# Redesigning an antibody Fv against a HigA antidote protein

The target is the HigA-family addiction module antidote protein of Rhizobium rosettiformans.

Target sequence: MSDFPPVHPGEVLIGDFLKPLGLSQKVLAKALCISQTHISDVVNGRRAISAETALRLSRYFGTTAEFWIGMQATYELELARDHYQHIIDAEVKPCIA

Starting Fv, numbered sequentially along each chain: VH: EVQLVESGGGLVQPGGSLRLSCAASEFTLEKDVMSWVRQAPGKGLEWVSVIFLRGFTRYADSVKGRFTISRDNSKNTLYLQMNSLRAEDTGVYYCARLEKLAFDYWGQGTLVTVSS VL: DIQMTQSPSSLSASVGDRVTITCQASQDVDNALNWYQQKPGKAPKLLIFDATSLQTGVPSRFSASGSGTDFTFTISSLQPEDIATYYCHQGFNIIGTFGQGTRLEIK

Here is the predicted structure of the unmutated complex.
């Protein structure tokens, strides 16, 4: 179990990009050509960053798309570990070499 | 008080290189989005490059592949490495902080002259 | 690229006059439009950000309006110290682009 809660990529978007720039979710949504509701859901952790959204973010901010997708995948894996790891350990036995 | 002080400008031949520095006092560059903006003699302002908190960068098309923005957080200093310099790169180079999508703090500038 | 067109390119006015400068964006930049003052030999100084917001310490005779593509900058009563070149700047794509500048002179 991780000692820290998993970080949703929306937390990184708001903390490392929106707040330092003073960039509103409204302006970001307009710049990315997606809905403001979509951005709000990502920022609040209700929506995953899709491959398409990662590409839009990477073009706007100059990141890689892999930066966003990697964080999303890590978040989902850490959540799954927290919920299912001990169940999986009980149900699935390692393949013995 | 917050100060940004550029240095490293000078006279250089076409094809040469120069490294500009921007030292910050009274605030930490690591936590800000920082940029270089230039101004050719008697002309308007042109952004050159930007560096974000996590080190991602963007460049104007006119300098892409030739200029590299970086920072050294231990020295609280922003850099612009300029390679393959051309006459049209001549101008005053400012470092500036980007906040609320505006350049709210500027250094005094350093002059770069590219001529034979 | 988003192009910014300022009008006029130069302007002469008397102390006490109302001065107006316009800026037009080639596409919608929402409220991400800023105004700077640059005096000869000096760095630019931010006057107005977010289309209409006055930067701290800037005199109230400076104001601005607009959104989207059409923006206006106003000095309500020109003072001798306002001799400068004025630039608009869109920050919509973060770094943005500057207008070509408006040189303001006192008659």
């Amino acid at each position: 179990m991780s000692d820290f809660p998993p970080v949703h990529p929306g937390e990184v978007l708001i903390g490392d990009f929106l707040k330092p720039l003073g960039l509103s979710q409204k302006v970001l949504a307009k710049a990315l050509c997606i809905s403001q509701t979509h951005i709000s859901d990502v920022v609040n952790g209700r929506r995953a960053i899709s491959a398409e959204t990662a590409l839009r973010l990477s073009r706007y901010f100059g990141t890689t798309a892999e930066f966003w997708i990697g964080m999303q995948a890590t978040y989902e894996l850490e959540l799954a570990r927290d919920h299912y790891q001990h169940i999986i350990d009980a149900e699935v036995k390692p393949c013995i070499a | 008080e917050v100060q940004l002080v550029e240095s490293g400008g000078g006279l250089v031949q076409p094809g040469g290189s120069l490294r500009l520095s921007c030292a910050a006092s009274e605030f930490t560059l690591e936590k800000d989005v920082m940029s270089w903006v230039r101004q050719a003699p008697g002309k308007g302002l042109e952004w050159v490059s930007v560096i974000f908190l996590r080190g991602f960068t963007r460049y104007a098309d006119s300098v892409k592949g030739r200029f590299t923005i970086s920072r050294d957080n231990s020295k609280n200093t922003l850099y612009l490495q300029m390679n393959s310099l051309r006459a049209e790169d001549t101008g005053v180079y400012y470092c500036a902080r980007l906040e609320k999508l505006a350049f709210d703090y500027w250094g005094q500038g350093t002059l770069v002259t590219v001529s034979s | 690229d988003i192009q910014m067109t300022q009008s006029p390119s130069s302007l002469s006015a008397s102390v006490g006059d109302r001065v107006t400068i316009t800026c037009q964006a080639s596409q919608d930049v929402d409220n991400a439009l800023n105004w700077y003052q640059q005096k000869p030999g000096k760095a630019p100084k931010l006057l107005i950000f977010d289309a209409t917001s006055l930067q701290t310490g800037v005199p109230s005779r400076f104001s601005a309006s607009g959104s989207g593509t059409d923006f206006t900058f106003t000095i309500s009563s020109l003072q001798p110290e306002d001799i400068a070149t004025y630039y608009c700047h869109q920050g919509f794509n973060i770094i943005g682009t500057f207008g070509q500048g408006t040189r303001l002179e006192i008659k």

All structures and binding outcomes here are predictions from modeled complexes, not measurements.

## Step 1: VL isoleucine 94 to tryptophan

This CDR-L3 replacement is predicted to be neutral, so isoleucine stays. Both side chains rest on target Leu21, Tyr60 and Phe61, and tryptophan adds a hydrogen bond to the Tyr60 backbone. VH contacts shift too: two with target Leu21 disappear while others form with Pro20 and Phe17, so gains and losses may cancel.

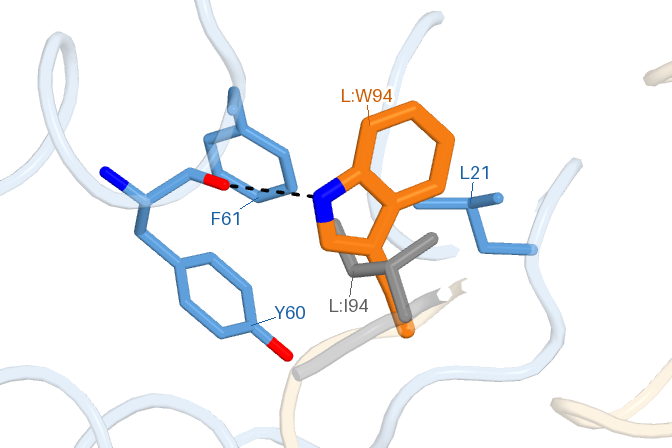
VL isoleucine 94 to tryptophan beside Leu21, Tyr60 and Phe61, with the old side chain gray, the new one orange and target residues blue. The close-ups each come from a single predicted structure, whose polar contacts are dashed; the text counts only contacts that most of the models share.

## Step 2: VL alanine 32 to valine

Valine in this CDR-L1 position is predicted to strengthen binding and is carried forward. Alanine makes no steady contact, whereas valine reaches target Val27, and VH Leu101 now also packs against target Leu21. The two extra methyl groups probably fill a small hydrophobic gap.

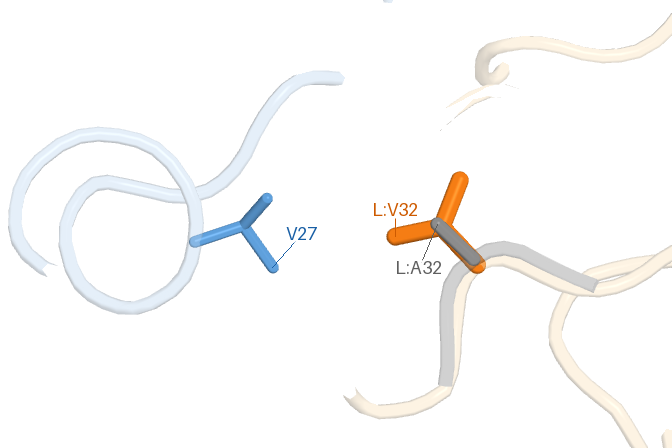
VL alanine 32 to valine beside target Val27.

## Step 3: VH arginine 58 to valine

The replacement is predicted to be damaging and is dropped. Valine keeps this CDR-H2 position's contact with target Gly62 but loses arginine's hydrogen bond to the Tyr60 backbone. VH Phe52 and Arg54 also lose touch with target Phe61 and Phe67, respectively, suggesting that the branched side chain unsettles the loop.

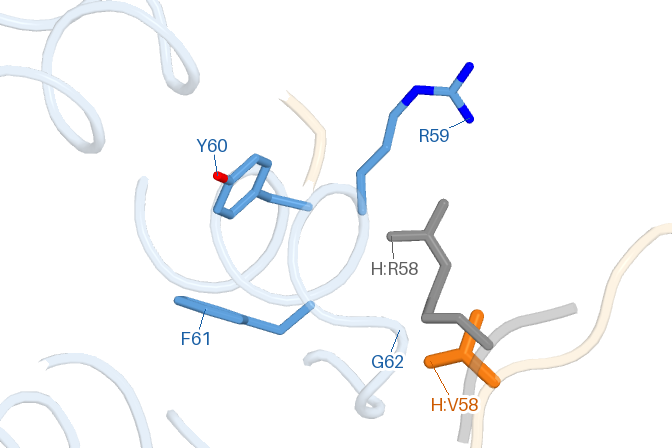
VH arginine 58 to valine near target Arg59, Tyr60, Phe61 and Gly62.

## Step 4: VH arginine 58 to asparagine

Asparagine is predicted to be tolerated, without displacing the best design so far. It makes no steady target contact, so arginine's hydrogen bond appears dispensable. Valine's penalty therefore more likely comes from its shape or nonpolar character.

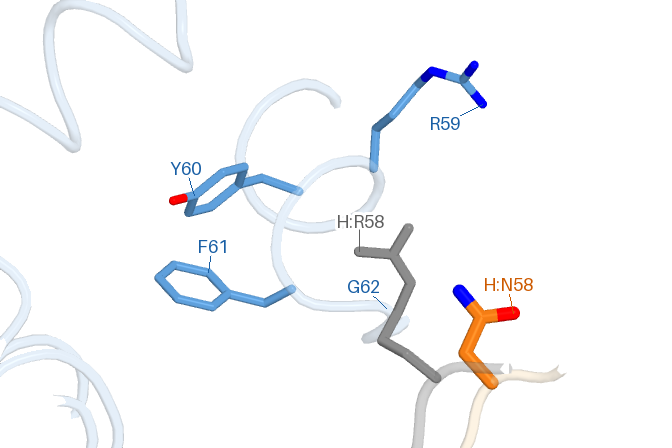
VH arginine 58 to asparagine near target Arg59, Tyr60, Phe61 and Gly62.

## Step 5: VL aspartate 28 to histidine

This CDR-L1 replacement is predicted to weaken binding, and aspartate is retained. Its salt bridge to target Lys30 disappears, and nearby VL Asp30 loses both its bridge to Lys26 and its packing on Lys30. Histidine, mostly uncharged, is probably a poor partner for these lysines.

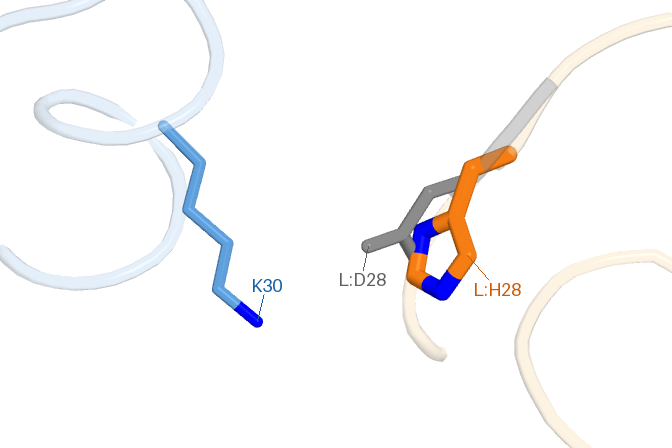
VL aspartate 28 to histidine beside target Lys30.

## Step 6: VL phenylalanine 92 to valine

Valine here in CDR-L3 is predicted to be strongly deleterious and is discarded. The backbone hydrogen bond to target Tyr60 survives, but the ring's packing on Val27, Lys30 and Ala31 is gone, as is the bridge from VL Asp30 to target Lys30. Valine seems too short to cover this helical surface.

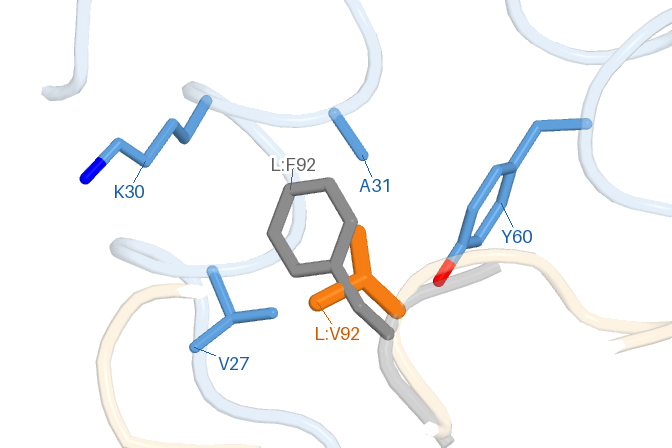
VL phenylalanine 92 to valine among target Val27, Lys30, Ala31 and Tyr60.

## Step 7: VH leucine 101 to phenylalanine

This CDR-H3 replacement is predicted to destabilize the complex severely, so leucine remains. Leucine packs against target Leu21 and Leu23 and forms a main-chain hydrogen bond with Leu21. With phenylalanine, the model cannot place the binder reliably. The ring may be too bulky, though no contacts are available to confirm this.

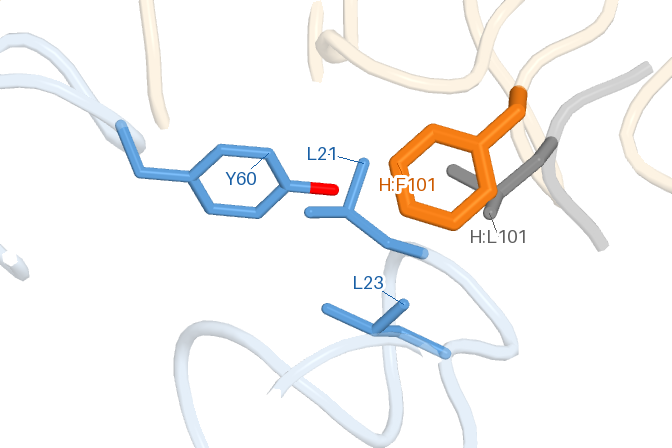
VH leucine 101 to phenylalanine near target Leu21, Leu23 and Tyr60.

## Step 8: VH phenylalanine 52 to leucine

Leucine at this CDR-H2 site is predicted to be advantageous and joins VL Val32 in the best design so far. It keeps the contact with target Phe61 and gives up the one with Leu21. The contacts do not explain the gain, although a smaller hydrophobic side chain may settle more easily here.

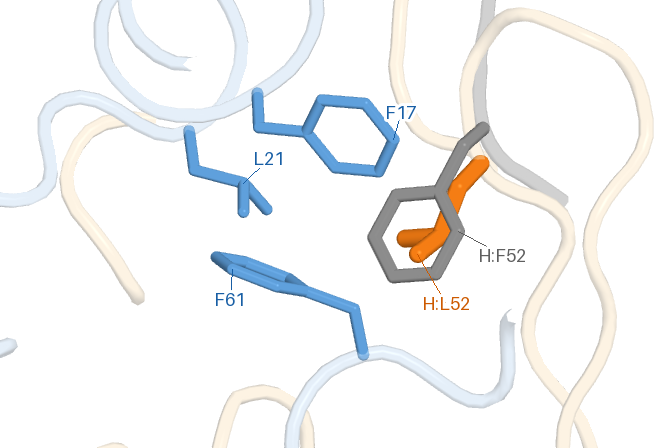
VH phenylalanine 52 to leucine near target Phe17, Leu21 and Phe61.

## Step 9: VH arginine 58 to tyrosine

Tyrosine is predicted to weaken binding greatly and is rejected. It trades the hydrogen bond to the target Tyr60 backbone for packing on Gly62, while VH Val33 loses target Pro20. Since asparagine did without that bond, the rigid ring's bulk is the likelier cause.

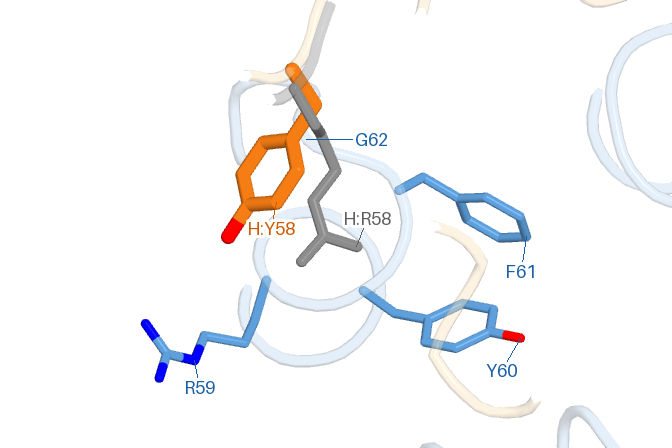
VH arginine 58 to tyrosine near target Arg59, Tyr60, Phe61 and Gly62.

## Step 10: VH arginine 58 to glutamine and VL asparagine 31 to threonine

Together these replacements are predicted to be beneficial, and both are carried forward. Glutamine hydrogen-bonds to the backbone of target Tyr60 and Phe61, where arginine engaged only Tyr60. Neither residue at VL 31, in CDR-L1, contacts the target steadily, and VL Asp30 loses target Val27. Glutamine's flexible amide offers a plausible explanation, but neither replacement is tested alone.

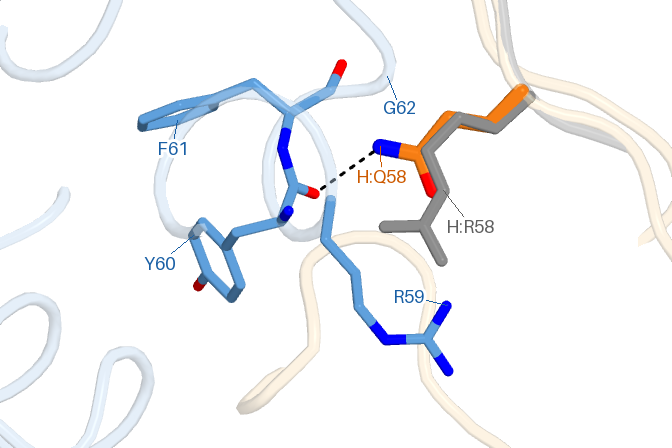
VH arginine 58 to glutamine near target Arg59, Tyr60, Phe61 and Gly62.

## Step 11: VH arginine 54 to tyrosine

The predicted effect of this CDR-H2 replacement is damaging, so arginine stays. Tyrosine keeps the packing on target Asp16 and Phe67 and adds Val12 and Phe17, but the salt bridge to Asp16 becomes an ordinary hydrogen bond. VH Phe56 also loses target Phe17. Charge pairing appears to matter more than broader contact.

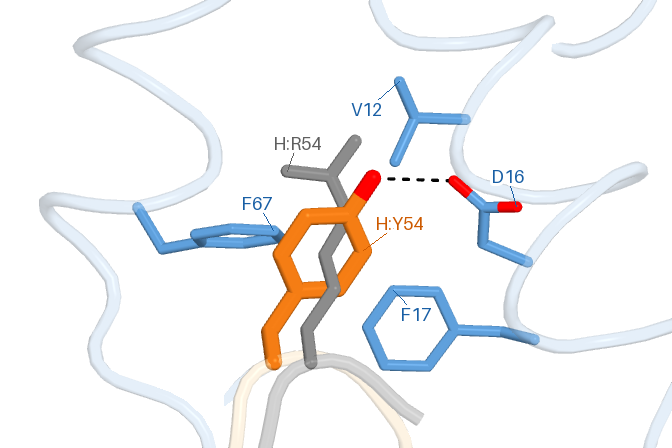
VH arginine 54 to tyrosine among target Val12, Asp16, Phe17 and Phe67.

## Step 12: VL asparagine 93 to aspartate

Aspartate is predicted to be neutral and is not adopted. Either residue at this CDR-L3 position only grazes target Tyr60, so the added charge probably has little to interact with.

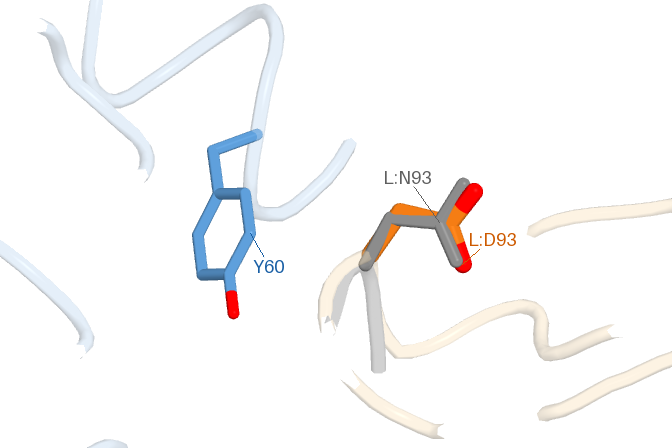
VL asparagine 93 to aspartate near target Tyr60.

## Step 13: VH leucine 52 to serine and VH arginine 54 to serine

The pair is predicted to be highly damaging and is set aside. In the best design so far, VH Leu52 rests on target Phe17 and Phe61, while VH Arg54 bridges to Asp16 and touches Phe67. Neither serine holds a contact, presumably because both are too short. How the penalty divides between them is unknown.

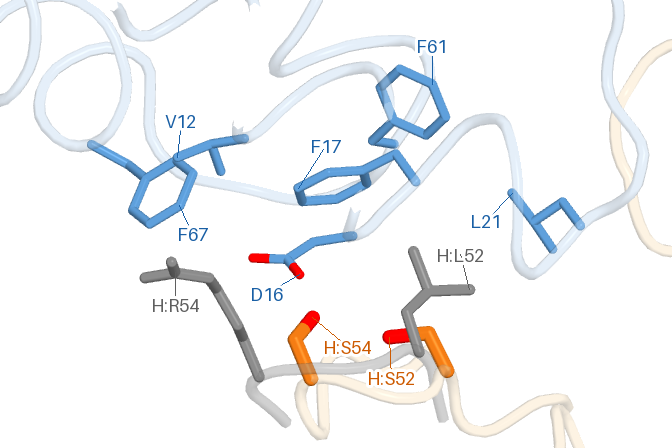
VH leucine 52 and arginine 54, each changed to serine, near target Val12, Asp16, Phe17, Leu21, Phe61 and Phe67.

## Step 14: VH arginine 54 to lysine and VH lysine 100 to threonine

These replacements are predicted to be tolerated together, leaving the best design so far unchanged. Lysine preserves the salt bridge to target Asp16 and touches Phe17 instead of Phe67. In CDR-H3, threonine keeps the main-chain hydrogen bond to target Leu21. Retaining the charge and the backbone bond may be what matters.

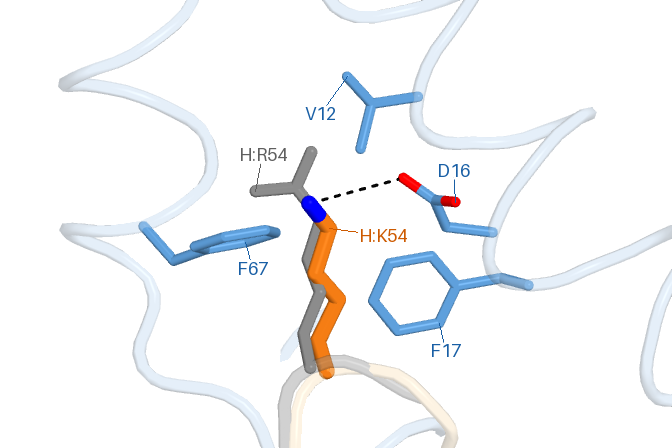
VH arginine 54 to lysine among target Val12, Asp16, Phe17 and Phe67.

## Step 15: VH leucine 98 to valine

Shortening this CDR-H3 side chain is predicted to be neutral, and leucine is kept. Both residues only brush target Pro20 and Leu21, so there seems to be little packing to lose.

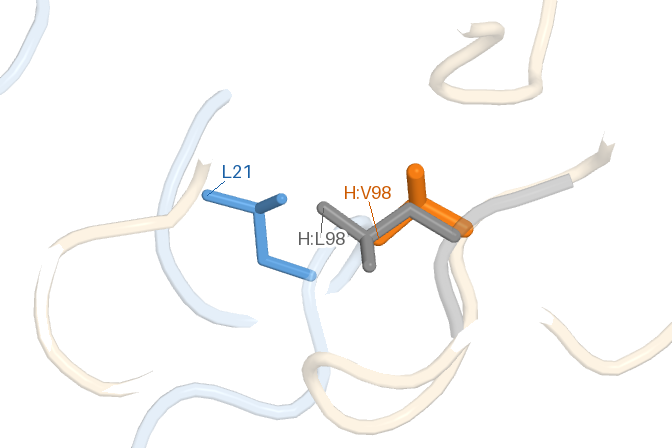
VH leucine 98 to valine near target Leu21.

## Step 16: VH glycine 55 to aspartate

This CDR-H2 replacement is predicted to be tolerated but is not carried forward. Neither residue holds a target contact, which may explain the indifference. VH Arg54 loses its packing on target Asp16 but keeps the salt bridge, and VL Asp30 regains target Val27.

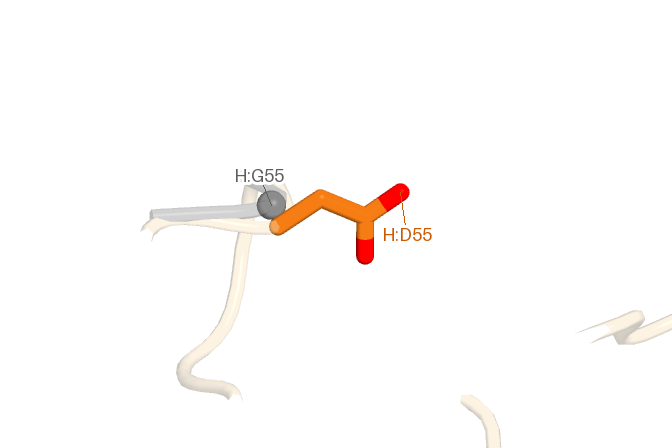
VH glycine 55 to aspartate, with no target residue close enough to draw.

## The resulting design

The best design overall comes from step 10 and carries VH Leu52, VH Gln58, VL Thr31 and VL Val32. It is predicted to bind much more strongly than the starting Fv, with moderate confidence in the modeled interface.

Final sequences: VH: EVQLVESGGGLVQPGGSLRLSCAASEFTLEKDVMSWVRQAPGKGLEWVSVILLRGFTQYADSVKGRFTISRDNSKNTLYLQMNSLRAEDTGVYYCARLEKLAFDYWGQGTLVTVSS VL: DIQMTQSPSSLSASVGDRVTITCQASQDVDTVLNWYQQKPGKAPKLLIFDATSLQTGVPSRFSASGSGTDFTFTISSLQPEDIATYYCHQGFNIIGTFGQGTRLEIK

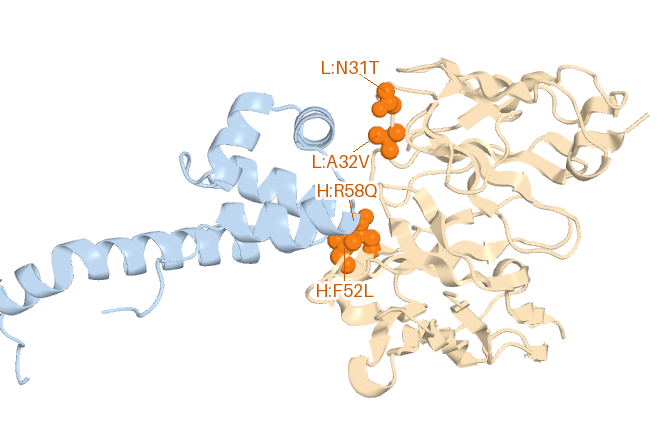
The final complex, with the target pale blue, the binder pale orange and side chains that differ from the start as orange spheres.

## What this target wants from a binder

The predictions favor closely fitted hydrophobic side chains: leucine at VH 101 against target Leu21 and Leu23, leucine at VH 52 against Phe17 and Phe61, and valine at VL 32 and phenylalanine at VL 92 on the Val27 helix. Isoleucine or tryptophan serves at VL 94. VH Val33, Leu53 and Phe56 also pack on the target but were never varied.

Around this core, the models favor a positive charge at VH 54 for target Asp16 and aspartate at VL 28 for target Lys30, with the untested VL Asp30 bridging Lys26 and Lys30. VH 58 suits a nonaromatic polar residue, with glutamine in the best design. VH 100 and 101 hold target Leu21 through their backbones.

The predictions argue against enlarging VH 101 to phenylalanine, shrinking VL 92, removing the charge at VH 54 or VL 28, placing valine or tyrosine at VH 58, and cutting VH 52 and 54 back to serine together.